# Fitting a nanobody to a MerR family protein

The surface covered by this nanobody was largely helical, with aromatic and aliphatic side chains lying alongside charged glutamates and arginines. It belonged to the target, a MerR HTH family regulatory protein from Sulfidibacter corallicola. All structures and binding outcomes here were computed, not measured.

Target sequence: MTVQKPSELIFQELSSFAKKHNLNLSVKELSTWAERMFTRLNGQLVTHKEAAAMLGVSPEMMHHYRKDALIEGIPKNPHAARPHWLYQLCDVLQLKSYRASLRAKRQTSGQA

Starting nanobody: EVQLVESGGGLVQAGGSLRLSCVASGITAGPDFVAWYRQPPGNERDWVATIILDEGLYADSVKGRFTVSRDNAKNTLYLQMNSLEPEDTATYYCWDFIFGIWGQGTLVTVSS

In silico complex, binder last:
Amino acid sequence: MTVQKPSELIFQELSSFAKKHNLNLSVKELSTWAERMFTRLNGQLVTHKEAAAMLGVSPEMMHHYRKDALIEGIPKNPHAARPHWLYQLCDVLQLKSYRASLRAKRQTSGQA
Amino acid sequence: EVQLVESGGGLVQAGGSLRLSCVASGITAGPDFVAWYRQPPGNERDWVATIILDEGLYADSVKGRFTVSRDNAKNTLYLQMNSLEPEDTATYYCWDFIFGIWGQGTLVTVSS
């Protein structure tokens, strides 16, 4: 399974938005915006609650994702017994896309 | 808690102006990709305007009359609406691309 790069995920979302609203944007313009948006978002951290909201899941489910190594957690205080967890924003976007692809495969698995 | 709250709606005479606000709370990444939609009475929700990386994109029906802007220090997106017409009467919503959330809406009524 190939993991999509965050800039490719952003490009796909921007392309869908442009098509939906009949915006006359070239592939080059969309690619430029996707790369620039990735540059602004890269390195940004989100809290455990923010990550859960982005994914549409409970904070408890975020703990399961971290324990199953689906996303890397960054402890705010690495010496705390129960640390507050942070996540790379781009990792959360990548996990969101991965979950969407799994749902799409389940919808079509009975036909393949 | 991640929320979007719209405000600034009200009753205004045709030809008037109104500025809507969309305040994002519980978000550390800021409102980098936010869209304004509106739902006229008895109709579907229509796209109005979007800000991407400090650039505004607009539906044809509002070009030249509406302007999006943002204030990162206040975590707020604005929609400046000028030369309002009765057809602009609608509930206006903001939507955040990154977190996938909607606000509650703010009602704008334009009377002749």

Residues are numbered sequentially along each chain, not by an antibody scheme. Each mutant was built on the reference, meaning the best design so far.

## The CDR2 loop and its CDR1 neighbours

The first swap, Leu57Met, replaced a CDR2 leucine that rested against the target's Trp33. Predicted binding was about the same, so the starting design remained the reference. The pose shifted, Met57 only grazed target Leu23 and Leu25, and the binder's Thr28 lost its hydrogen bonds to target Glu50. New backbone hydrogen bonds elsewhere may have compensated.

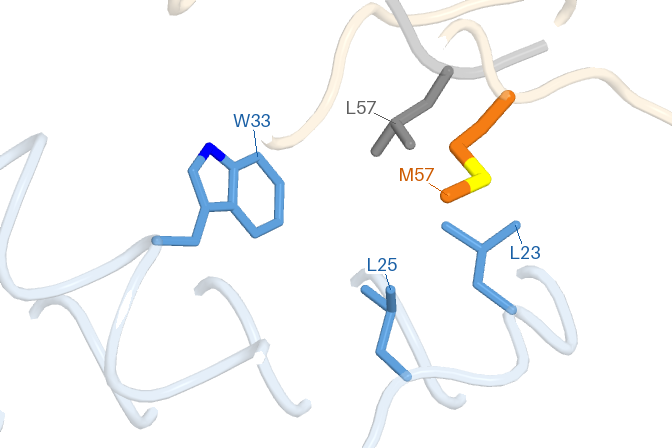
Leu57Met, with the old side chain gray, the new one orange, and target Leu23, Leu25 and Trp33 blue. The close-ups each come from a single predicted structure, whose polar contacts are dashed; the description keeps to bonds found in a majority of the models.

Thr28Ile + Asp54Glu + Leu57Phe changed the same leucine, that hydrogen-bonding CDR1 threonine, and a CDR2 aspartate with no steady partner. This mutant was predicted to bind about as well as the reference. In a shifted pose, Ile28 met target Leu41 and Leu89, Phe57 met Leu23 and Leu25, and Glu54 brushed Arg36. Hydrophobic gains apparently balanced the lost contacts.

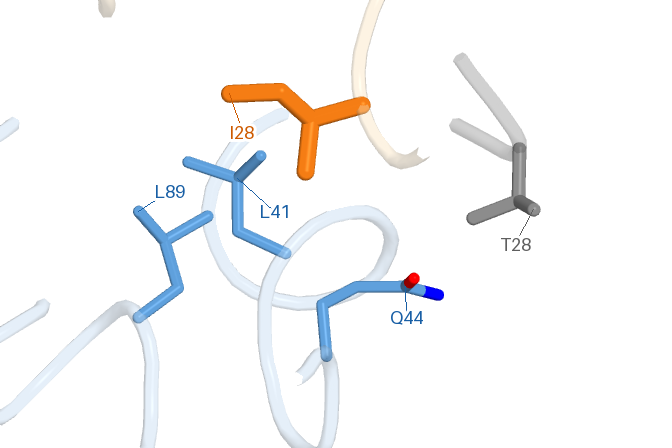
Thr28Ile near target Leu41, Gln44 and Leu89, with the old binder laid onto the new pose.

Asp54Glu + Leu57Phe altered just the idle aspartate and the leucine beside target Trp33. Again the prediction hardly moved. Glu54 formed a salt bridge with target Arg36 and Phe57 reached the same leucine pair, but the binder shifted and lost its Thr28 hydrogen bonds, perhaps cancelling the benefit.

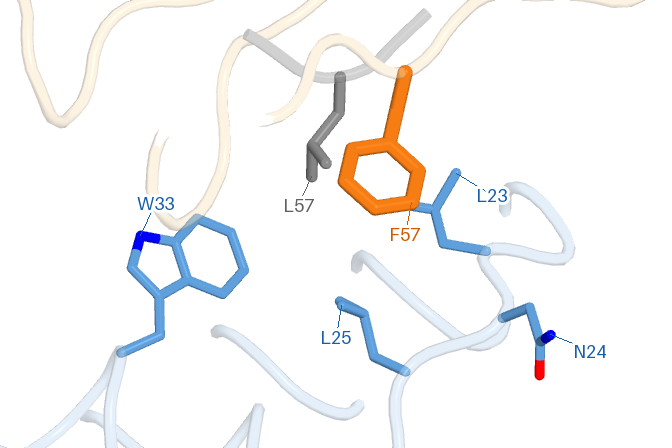
Leu57Phe with target Leu23, Asn24, Leu25 and Trp33.

## Around the target's Met37 and Trp33

Asp32Ala removed a CDR1 carboxylate that formed a salt bridge with target Arg40. Modelled binding held steady. Ala32 only skimmed target Met37 and Arg40, while the binder's Ile52 picked up Met37. The bridge may have been worth little, as is common when water competes for both charges.

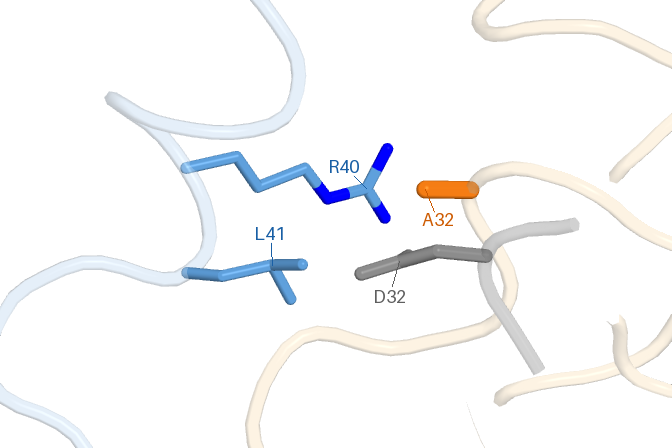
Asp32Ala beside target Arg40 and Leu41.

Next door, Phe33Ile replaced a binder ring lying against target Leu14, Phe17 and Met37. It was predicted to bind neither better nor worse. Ile33 kept Leu14 and Met37, and CDR3 gained contacts, suggesting that an aromatic ring was dispensable here.

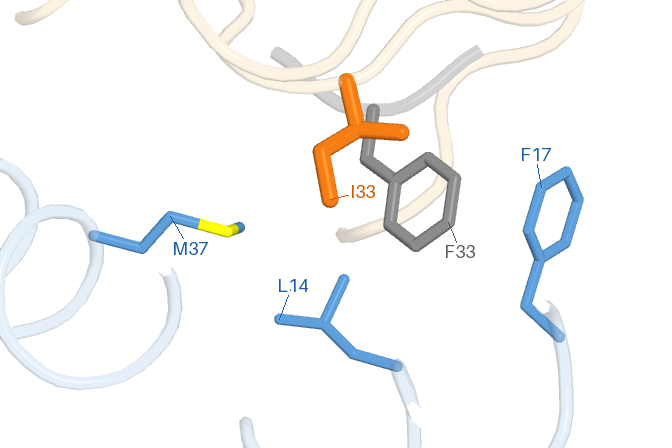
Phe33Ile among target Leu14, Phe17 and Met37.

Ile52Ala + Leu53Ser + Phe97Ser spanned CDR2 and CDR3. On the target, Ile52 had touched Trp33, Leu53 had covered Arg36, Met37 and Arg40, and Phe97 had met Glu13. The mutant was predicted to bind worse and was dropped. No reliable pose emerged. Removing so much hydrophobic surface was a plausible cause, though no single swap could be blamed.

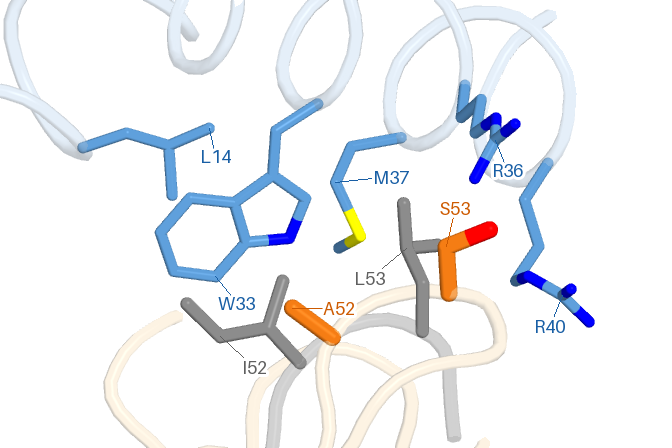
Leu53Ser and Ile52Ala with target Leu14, Trp33, Arg36, Met37 and Arg40.

Leu57Phe then came alone, replacing the leucine against target Trp33. Predicted binding stayed level. The ring settled on target Leu23 and Leu25 as the pose shifted and the binder's Thr28 released target Glu50, which again looked like an even trade.

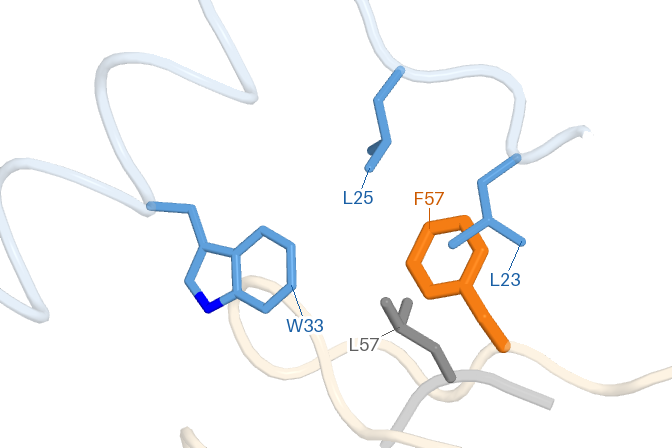
Leu57Phe near target Leu23, Leu25 and Trp33.

Thr50Tyr enlarged a CDR2 residue that touched target Phe17. No real change in binding was predicted. Tyr50 reached both Leu14 and Phe17 on the target, but the binder's Phe33 lost Phe17, so one ring may simply have taken over from another.

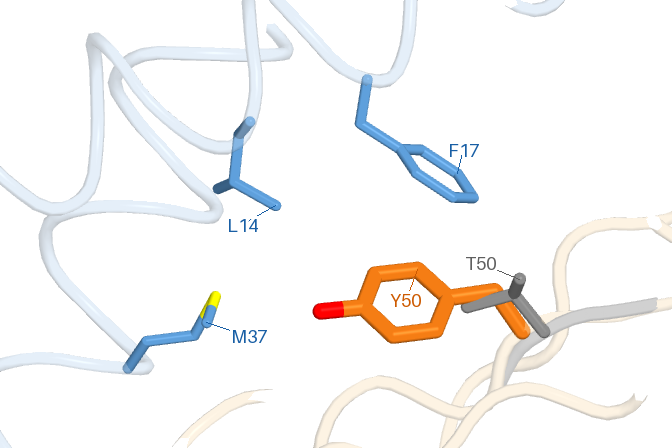
Thr50Tyr with target Leu14, Phe17 and Met37.

Phe33Met put a flexible chain in place of the ring against target Leu14, Phe17 and Met37. This too left predicted binding about the same. The binder moved, with Met33 contacting target Met37 and Leu41, and Thr28 switching from target Glu50 to Gln44. The interface seemed able to rearrange at little cost.

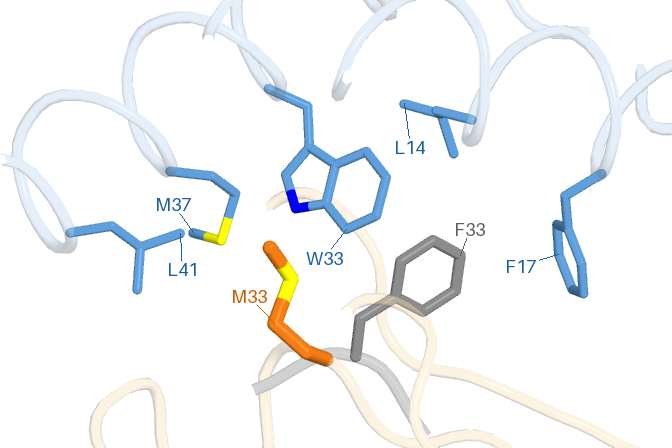
Phe33Met among target Leu14, Phe17, Trp33, Met37 and Leu41.

## The Glu50 side of the target

Thr28Ile + Glu55Ser + Leu57Phe replaced the threonine bonded to target Glu50, a glutamate grazing target Trp33, and the leucine resting on that tryptophan. The prediction was another tie, leaving the starting design as the reference. In a shifted pose, Ile28 contacted target Leu41, Gln44 and Leu89, Phe57 found its usual leucines, and Ser55 had no steady partner. Packing lost by the binder's Phe33 may have offset the gains.

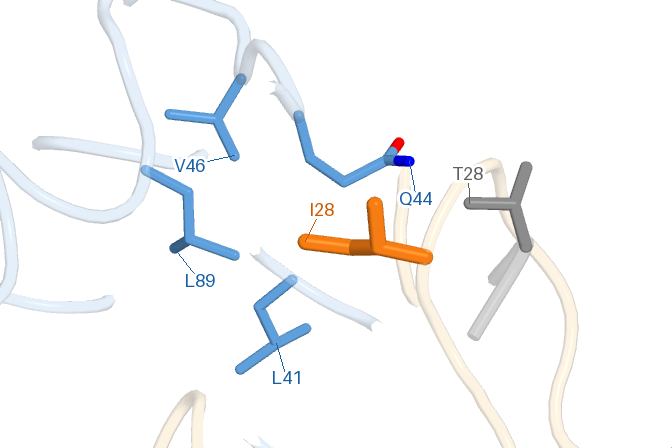
Thr28Ile near target Leu41, Gln44, Val46 and Leu89, with the old binder superimposed on the new pose.

Gly26Arg + Phe99Trp changed a CDR1 glycine that scarcely reached target Glu50 and a CDR3 ring lying on Glu50 and Met54. The pair was predicted to bind better and became the reference. Arg26 made a salt bridge with target Glu50 and a hydrogen bond to the Leu45 backbone, while Trp99 covered target Val46 and Met54. Charge pairing, the broader ring or both may have outweighed the loss of the binder's Thr28 hydrogen bonds.

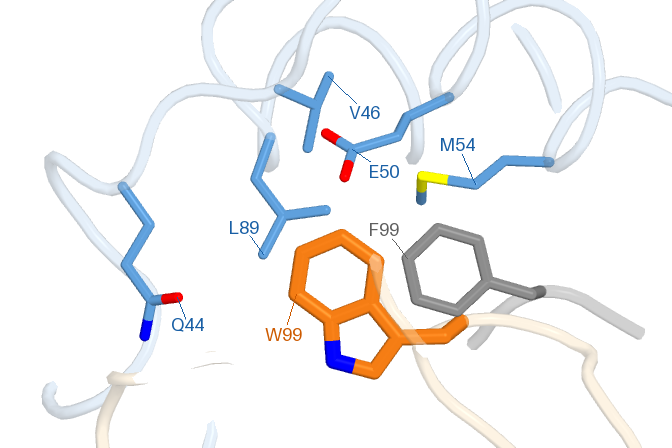
Phe99Trp with target Gln44, Val46, Glu50, Met54 and Leu89.

## Where the three loops meet the helices

Phe33Ala + Leu53Phe + Ile98Leu made one swap in each loop. On the target, Phe33 had touched Leu14, Phe17 and Met37; Leu53 had touched Trp33, Arg36 and Met37; and Ile98 had touched Leu41 and Leu89. This mutant was predicted to bind far better, and all three swaps were carried forward.

The pose shifted. Ala33 barely reached target Met37, Phe53 kept its predecessor's partners, and Leu98 moved onto target Ile10 and Leu93. The binder's Arg26 lost its salt bridge, but its framework Arg70 no longer sat close to the like-charged target Arg40. Redistributing bulk may have improved the fit and eased repulsion, though the swaps' separate contributions were unknown.

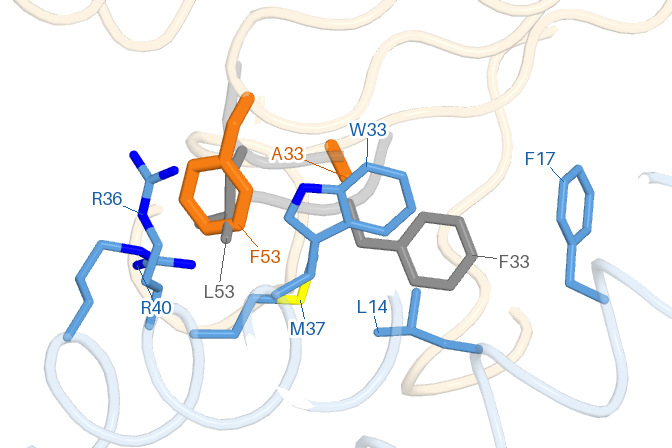
Leu53Phe and Phe33Ala with target Leu14, Phe17, Trp33, Arg36, Met37 and Arg40.

Pro31Tyr + Ala33Leu replaced a CDR1 proline resting on target Arg40 and the new alanine near Met37. Predicted binding was worse, so neither stayed. Tyr31 only brushed Arg40, while Leu33 reached target Phe17 and Met37. The binder's Arg26 even regained its salt bridge, although its Val2 lost packing. Losing proline's rigidity or restoring bulk at position 33 could have disturbed the fit.

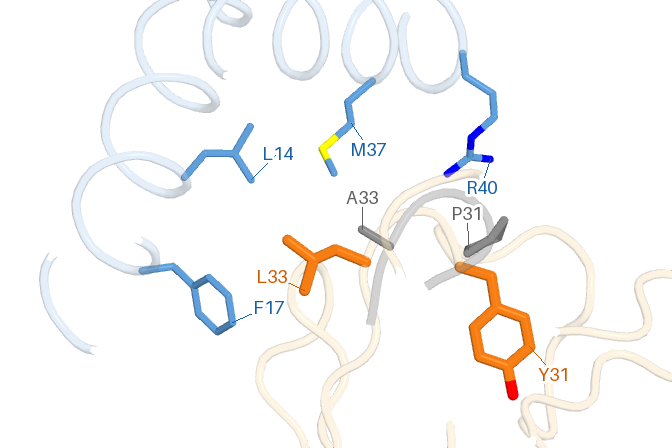
Ala33Leu and Pro31Tyr near target Leu14, Phe17, Met37 and Arg40.

Gly30Tyr + Phe53Tyr + Phe97Trp changed a CDR1 glycine with no steady contact, the ring on target Trp33, Arg36 and Met37, and the ring on target Glu13, Leu14 and Met37. The combination was predicted to bind far worse and was set aside. Tyr30 grazed target Arg40, Tyr53 retained only Arg36, and Trp97 lost Leu14. These larger, more polar side chains may have fitted poorly, or the loop may have needed glycine's flexibility.

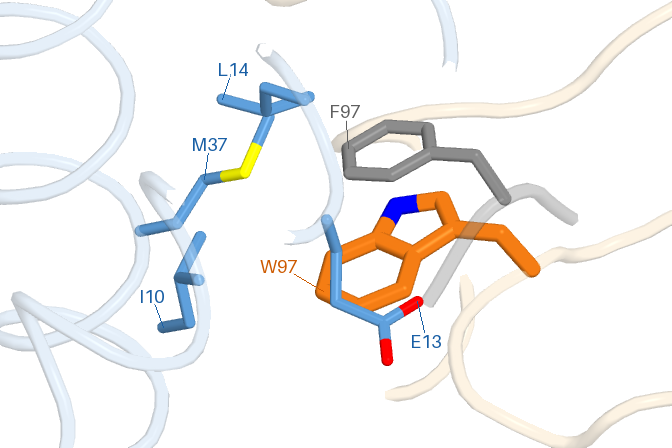
Phe97Trp with target Ile10, Glu13, Leu14 and Met37.

Phe97Ile changed only the CDR3 ring against target Glu13, Leu14 and Met37. Better binding was predicted, making this the reference. Ile97 contacted target Phe17, the binder's Leu98 gained target Glu13 and Met37, and Ala33 closed onto Met37. The smaller hydrophobic side chain probably gave its neighbours room to settle.

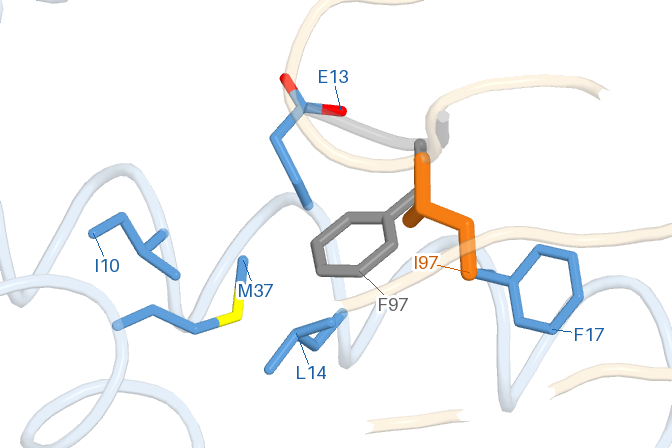
Phe97Ile among target Ile10, Glu13, Leu14, Phe17 and Met37.

Ala29Pro altered a CDR1 alanine in light contact with target Arg40, Leu41 and Leu89. It was predicted to bind far worse, and the reference stood. Pro29 lay against Arg40 and Leu41, but the binder's Ala33, Leu98 and Trp99 lost target Met37, Glu13 and Leu89, respectively. Other contacts appeared, so these losses did not explain so large a drop. Proline may have strained the loop's backbone.

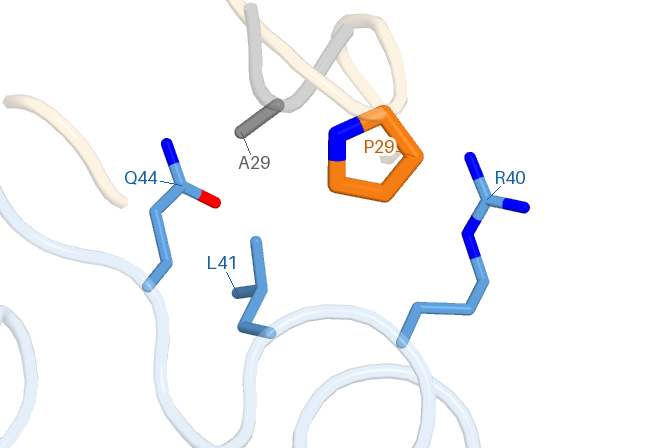
Ala29Pro near target Arg40, Leu41 and Gln44, with the old binder laid onto the new pose.

## The interface as a whole

The best design carried Gly26Arg + Phe33Ala + Leu53Phe + Phe97Ile + Ile98Leu + Phe99Trp. It was predicted to bind far better than the start, with a confidently modelled interface.

Final sequence: EVQLVESGGGLVQAGGSLRLSCVASRITAGPDAVAWYRQPPGNERDWVATIIFDEGLYADSVKGRFTVSRDNAKNTLYLQMNSLEPEDTATYYCWDILWGIWGQGTLVTVSS

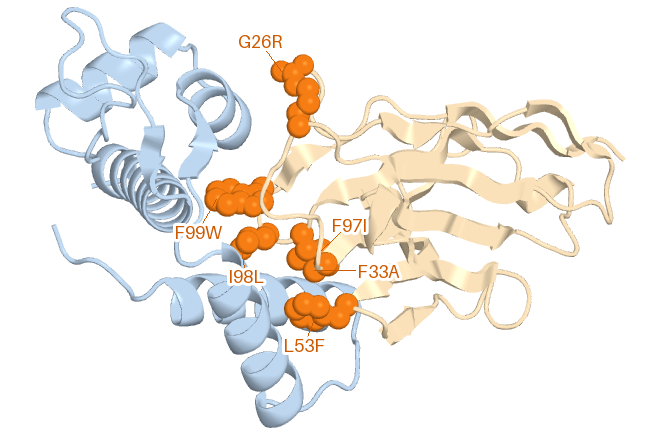
The final complex, with the target pale blue, the binder pale orange, and side chains that differ from the start as orange spheres.

The predictions favored well-fitted hydrophobic packing. In CDR3, that meant isoleucine at 97 against target Phe17, leucine at 98 against Ile10, Glu13, Met37 and Leu93, and tryptophan at 99 across Met54, Leu89, Val92, Leu93 and Lys96. Phenylalanine at binder position 53 covered target Trp33, Arg36 and Met37, accompanied by a small alanine at binder position 33. The framework's Tyr37 and Trp47, never varied, held target His21. Of the retained swaps, only Phe97Ile was tested alone.

Salt bridges were a poor guide to predicted binding, and position 57 accepted leucine, methionine or phenylalanine. The predictions disfavored proline at 29, stripping 52, 53 and 97 together, and the combinations that added bulk at 31 and 33 or at 30, 53 and 97. They favored side chains that covered the target's hydrophobic surface while leaving their neighbours room to do the same.